# Tuning an antibody against a RelE/ParE family toxin

The target is a type II toxin-antitoxin system RelE/ParE family toxin from Chloroflexota: MRYRLSYTEEARRAIPDLPGNYRQRIRHEIAALANNPRPAHAERLRETPGCSNPPDRYKITLDRWRLIYRVIEDEQTVRIIRIRIKHGPEAYEGLED

The starting antibody Fv: VH: QVQLVQSGAEVKKPGSSVKVSCKASGGSFSIFDISWVRQAPGQGLEWMGWIDFFAGVSNYAQKFQGRVIITADESSNTAYMELNSLKSEDTAVYYCAKDDWLDGDSDYYYDYEVEDIWGQGTMVTVSS VL: DIVLTQTPLSLPVSLGDQASISCRSSQSLLRSNGDNALHWYLQKPGQSPKLLIYKASNRASGVPDRFSGSGSGTDFTLKISRVEAEDLGVYFCSQSRNAPIITFGAGTKLELK

A model of the two together, with the target as the first chain:
Amino acid sequence: MRYRLSYTEEARRAIPDLPGNYRQRIRHEIAALANNPRPAHAERLRETPGCSNPPDRYKITLDRWRLIYRVIEDEQTVRIIRIRIKHGPEAYEGLED
Amino acid sequence: QVQLVQSGAEVKKPGSSVKVSCKASGGSFSIFDISWVRQAPGQGLEWMGWIDFFAGVSNYAQKFQGRVIITADESSNTAYMELNSLKSEDTAVYYCAKDDWLDGDSDYYYDYEVEDIWGQGTMVTVSS
Amino acid sequence: DIVLTQTPLSLPVSLGDQASISCRSSQSLLRSNGDNALHWYLQKPGQSPKLLIYKASNRASGVPDRFSGSGSGTDFTLKISRVEAEDLGVYFCSQSRNAPIITFGAGTKLELK
């Protein structure tokens, strides 16, 4: 059974603005997550200090683009949190659970 | 606000195929997934499958695996459900629906209105 | 698959009556975050289904407060405090505990005596 895919509002707003070549690459990465939510090239994000139940979050790097997502095992869902081009540490600011 | 408009009623012969469309209108970023549900005359609701519009990932109920193909055209905000090898038992109203309320994740924890949006239904009649 | 059993299958009432409909699940619908993945719909004749209650007890937008949902785990109840003519139709429970897989109960027809 494949994982369900869902998107935060931020992720939904970002998708229409993706450049054509990255739009296709990100599309393929997200589709693959439905079958394998923890691929070898995904990096688990560090936990927020002081959080007792941190979310299971990951990033996939595509050149300067970052795909940030969360795996929710209890719901068999991969939730796409953020898709941003990296300019510095701000790519990780305001990440939602 | 968002509306789902389905293609019109169809009459089909056994062994043929039907393809029902479901077009979303009235919202930005509004359609990222659609479910298909059918209802035979005088009977209950039966979930057929689901699709993610961006990734093109589909999931099907086991009963329909191998006969149903659910696709989406992201650029036109339109989903399609194709049912092959039709039998008289496939006579039903076919609905598309947007199910924002299905998520139980904490990302939806704050109290806001949940949207429930169904298409008007497409009657498919399969008869000789 | 999770099986939902609705009782009764037919519920004759007079206008103004209180009505109570049960949905029992073959498996717990309670998620680790405390939500129950159990939802209620009303389908009036000739219409698409319409969400009444989501996550066991939350009324959907525009649903009158005479509708209330309760229960947790495997046993759930929909109550109508005073039945009105517009409430007649078929009520379905549905579950989304193992999304994307969804199942529905067989339905309860609320009809006049």

Antibody residues carry H: (heavy) or L: (light), and target residues have no prefix. Numbering is sequential along each chain.

The site combines a hydrophobic patch (L5, Y7, I15, I30, A31), many arginines (including R4, R12, R23, R27, R70 and R79) and the acidic pair D74 and E75. CDR-H2 covers the patch, CDR-H3 offers aspartates to the arginines, and the light chain meets the acidic pair.

All structures and binding changes here are computed by a model, not measured. Each mutant is built on and compared with the template, the best design so far.

## 1. H:F29 and L:R97

With F to V at position H:29 in CDR-H1 and R to Q at position L:97 in CDR-L3, predicted affinity falls. L:R97 forms a salt bridge and a backbone hydrogen bond with D74, which neutral glutamine only grazes. Valine loses a faint contact with P16, and L:I101 leaves M1. The lost charge pair is a plausible cause, though neither swap is tested alone.

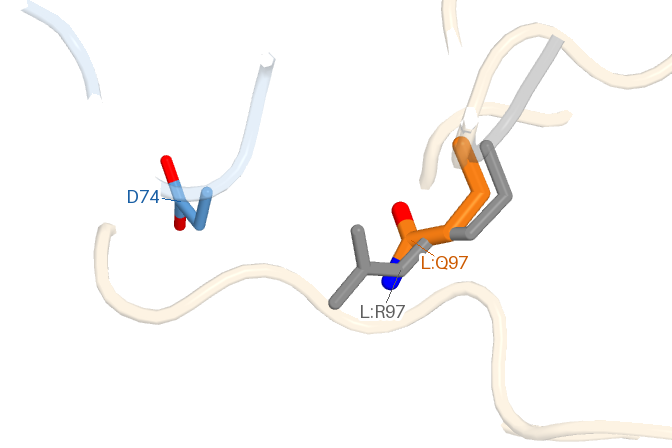
R to Q at position L:97 beside D74, with the old side chain gray, the new one orange and the target blue. In every panel, a dashed line is a polar contact in that particular model; the text goes by what most predictions agree on, which may be fewer bonds.

## 2. H:F29 and H:V57

Swapping F to G at position H:29 and V to L at position H:57 in CDR-H2 ranks far lower. H:V57 nestles against R2, L5, A31 and A34, whereas the mutant cannot be placed reliably. Leucine may crowd that spot, or glycine may loosen CDR-H1.

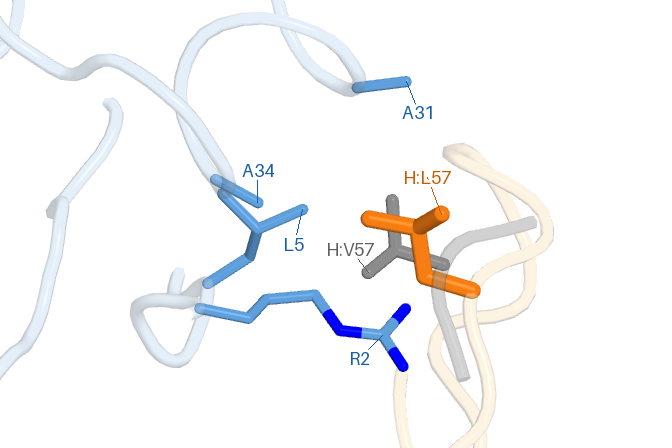
V to L at position H:57, with R2, L5, A31 and A34.

## 3. H:F54 and H:D107

F to N at position H:54 in CDR-H2, with D to L at position H:107 in CDR-H3, is predicted to diminish binding sharply. H:F54 lies against Y7, I15, R23, I26, R27 and I30, while H:D107 only brushes the target. The mutant's pose is uncertain, but small, polar asparagine probably cannot replace a ring in such hydrophobic surroundings.

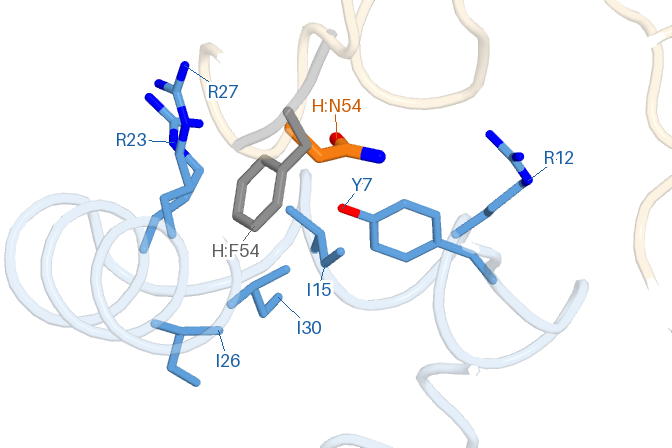
F to N at position H:54, among Y7, I15, R23, R27 and I30.

## 4. H:F32 and H:F53

The mutant with F to Y at position H:32 in CDR-H1 and F to Q at position H:53 in CDR-H2 comes out far behind in the prediction. H:F32 rests on Y7, R12 and I15, but tyrosine merely skims R12, perhaps because its hydroxyl fits poorly. Glutamine gives up a marginal contact with R27, and L:S32 loses a hydrogen bond to D74.

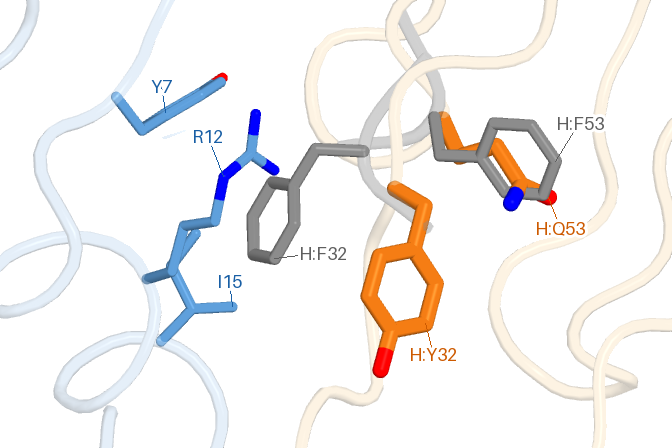
F to Y at position H:32 and F to Q at position H:53, with Y7, R12 and I15.

## 5. H:D33 and H:D52

Predicted affinity rises with D to N at position H:33 in CDR-H1 and D to S at position H:52 in CDR-H2, making this the template. Asparagine trades a salt bridge with R4 for a hydrogen bond to the L5 backbone, and H:D99 pairs with R4 instead. Serine stays against L5 but drops the contacts with Y7. H:N59 gains a hydrogen bond to the R2 backbone, while H:F54 loses Y7 and I26. Neutral side chains are probably easier to bury beside the hydrophobic patch than carboxylates, which hold water tightly.

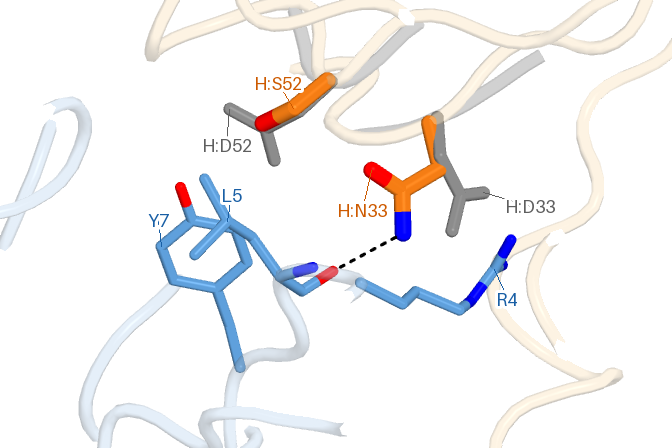
D to S at position H:52 and D to N at position H:33, with R4, L5 and Y7.

## 6. H:F54 and H:N59

Two CDR-H2 swaps, F to Y at position H:54 and N to E at position H:59, send predicted affinity steeply down. In the template, H:F54 sits among I15, R23, R27 and I30, and H:N59 meets M1 and the R2 backbone. No dependable pose emerges for the mutant. Burying either the new hydroxyl or the new charge could be costly.

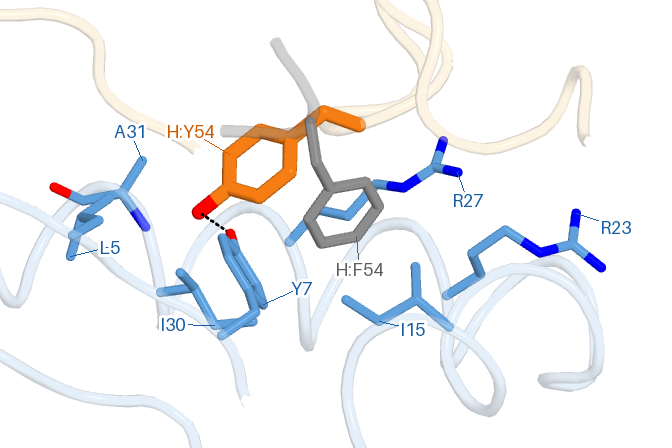
F to Y at position H:54, with I15, R23, R27 and I30.

## 7. H:Y112 and L:R31

Combining Y to F at position H:112 in CDR-H3 with R to I at position L:31 in CDR-L1 ranks far lower. The ring at H:112 leaves E9 and hardly reaches R79. Isoleucine touches E75 as arginine does, though without a complementary charge. These modest contact changes do not explain so large a drop.

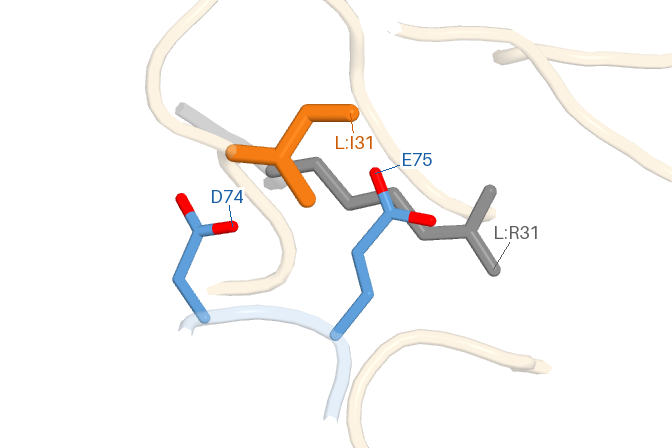
R to I at position L:31, beside D74 and E75.

## 8. H:F54 and L:N33

Predicted affinity falls greatly with F to D at position H:54 and N to D at position L:33 in CDR-L1. The model finds no convincing placement. Aspartate would put a charge where H:F54 meets I15 and I30, and another near acidic E75, which L:N33 lightly touches. Both look unfavorable.

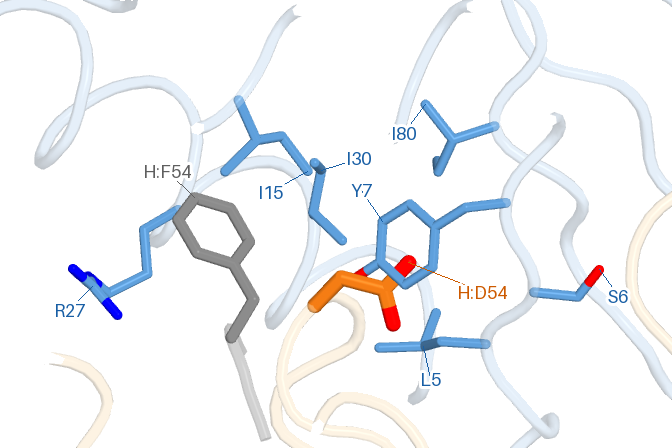
F to D at position H:54, overlaid on the template's pose, with Y7, I15, R27 and I30.

## 9. H:V57 and H:N59

V to Y at position H:57 and N to H at position H:59 leave the mutant far behind in the prediction. The template's compact residues fit against M1, R2, L5, A31 and A34. Two rings may be too bulky here, although the mutant has no trustworthy pose to show it.

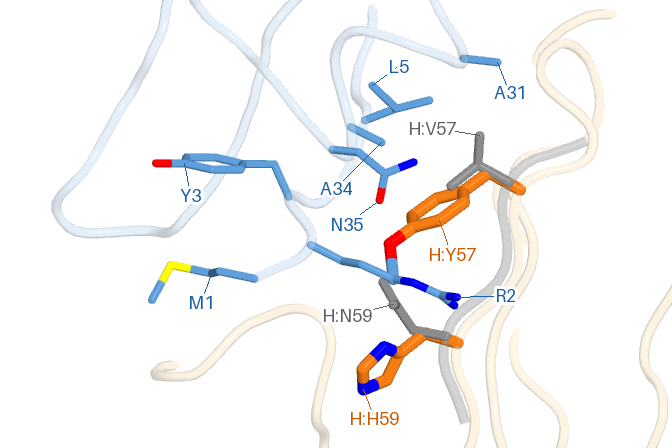
V to Y at position H:57 and N to H at position H:59, with M1, R2, L5, A31 and A34.

## 10. H:D111 and H:Y112

In CDR-H3, D to S at position H:111 and Y to D at position H:112 leave predicted affinity about level, so the template stays. Serine sheds only glancing contacts. H:D112 gains salt bridges with R12 and R79 and a hydrogen bond to the E9 backbone, but sits near E9's negative charge. Elsewhere, L:R31 pairs with E75 and H:N59 loses its bond to R2. Gains and costs appear to cancel.

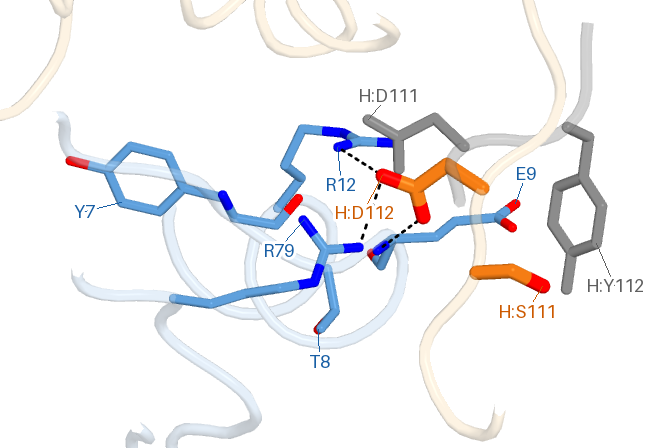
Y to D at position H:112 and D to S at position H:111, with E9, R12 and R79.

## 11. H:F54 and L:A99

F to R at position H:54, together with A to Y at position L:99 in CDR-L3, is predicted to diminish binding greatly. The pose is unresolved. Arginine would bring positive charge to the ring's place beside R23 and R27, and tyrosine may not fit where alanine skirts R4, E75 and Q76.

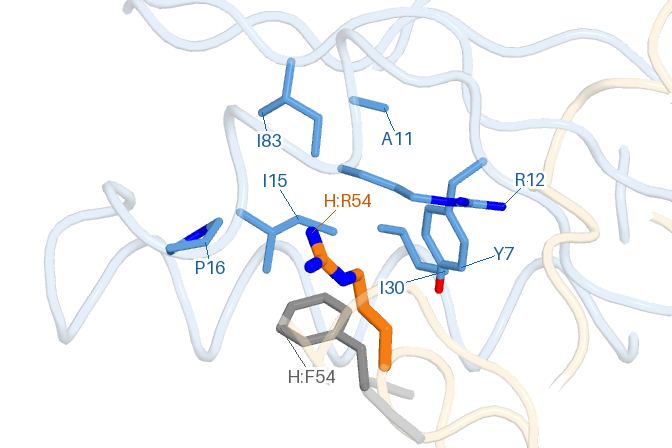
F to R at position H:54, overlaid on the template's pose, with Y7, R12, I15 and I30.

## 12. H:F54 and H:Y108

With F to L at position H:54 and Y to F at position H:108 in CDR-H3, the mutant ranks far lower. Leucine touches Y7 and I15 but loses R23, R27 and I30, and H:S52 leaves L5. Neither residue at H:108 makes a lasting target contact, which suggests that hydrophobicity at H:54 is insufficient without the ring's size and shape.

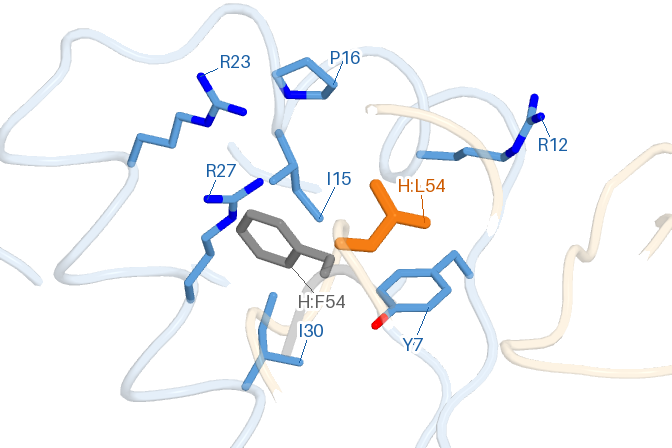
F to L at position H:54, with Y7, I15, R23, R27 and I30.

## 13. H:D103 and L:R31

Predicted affinity falls after D to S at position H:103 in CDR-H3 and R to D at position L:31. H:D103 has a salt bridge with R4 and a hydrogen bond to S6, and serine only grazes both. L:D31 sets a negative charge beside E75. Lost contacts and new repulsion could each contribute.

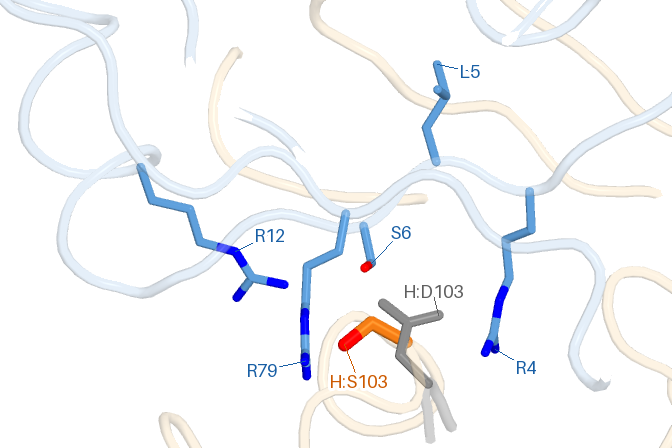
D to S at position H:103, with R4, S6 and R12.

## 14. H:D100 and H:Y109

The CDR-H3 pair D to E at position H:100 and Y to D at position H:109 comes out behind in the prediction. Glutamate preserves the salt bridge with R12, H:D109 exchanges a slight touch on T8 for a bridge with R79, and L:R31 gains one with E75. The contacts do not account for the decline.

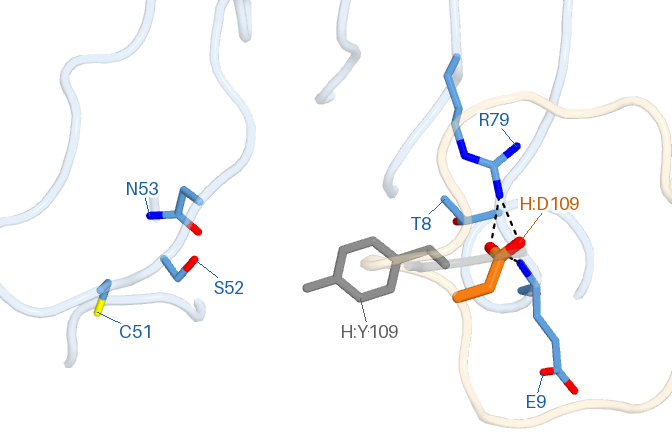
Y to D at position H:109, with T8, N53 and R79.

## 15. H:D103 and L:P100

D to N at position H:103, with P to L at position L:100 in CDR-L3, is predicted to boost binding, and both swaps are kept. Asparagine stays against R4 without the salt bridge or the bond to S6, and gains a backbone hydrogen bond to R79. Where proline touches only M1, leucine spans M1, R2, Y3 and R4. H:W50 and H:V57 also reach M1, and H:S106 bonds to E75, while CDR-H2 loses contacts with R2 and A34. Broader packing on the target's N-terminus may outweigh the losses, but the swaps share the credit.

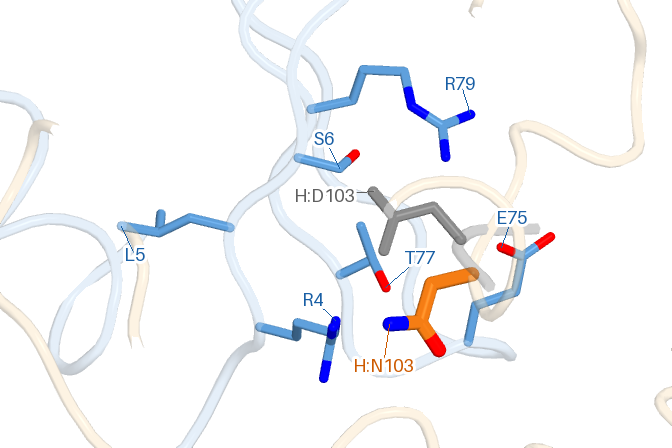
D to N at position H:103, with R4, S6, E75 and R79.

## What the predictions favor

The best design is mutant 15, which ranks far higher than the start and carries H:N33, H:S52, H:N103 and L:L100: VH: QVQLVQSGAEVKKPGSSVKVSCKASGGSFSIFNISWVRQAPGQGLEWMGWISFFAGVSNYAQKFQGRVIITADESSNTAYMELNSLKSEDTAVYYCAKDDWLNGDSDYYYDYEVEDIWGQGTMVTVSS VL: DIVLTQTPLSLPVSLGDQASISCRSSQSLLRSNGDNALHWYLQKPGQSPKLLIYKASNRASGVPDRFSGSGSGTDFTLKISRVEAEDLGVYFCSQSRNALIITFGAGTKLELK

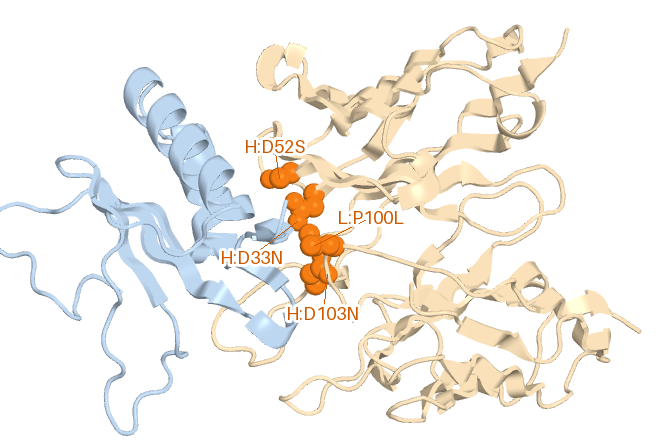
The final complex, with the target pale blue, the binder pale orange and side chains that differ from the start as orange spheres.

On the hydrophobic patch, the predictions favor phenylalanine at H:54, compact residues at H:57 and H:59, and neutral polar ones at H:33 and H:52. Every mutant replacing H:F54 or H:V57 ranks far lower, although each carries a second swap. Around M1 to R4, they favor leucine at L:100 together with asparagine at H:103.

Around this core, the modelled interface matches charges. H:D99 pairs with R4, H:D100 and H:E113 with R12, H:D105 and H:D107 with R70, and framework H:E74 with R23 and R27. Arginines at L:97 and L:31 meet D74 and E75.

The predictions argue against crowding CDR-H2, replacing H:F32 and H:F53 together, or removing the positive charges facing the acidic pair. They also discourage adding acids simply because the target is rich in arginine, since extra salt bridges can come with unchanged or lower predicted affinity.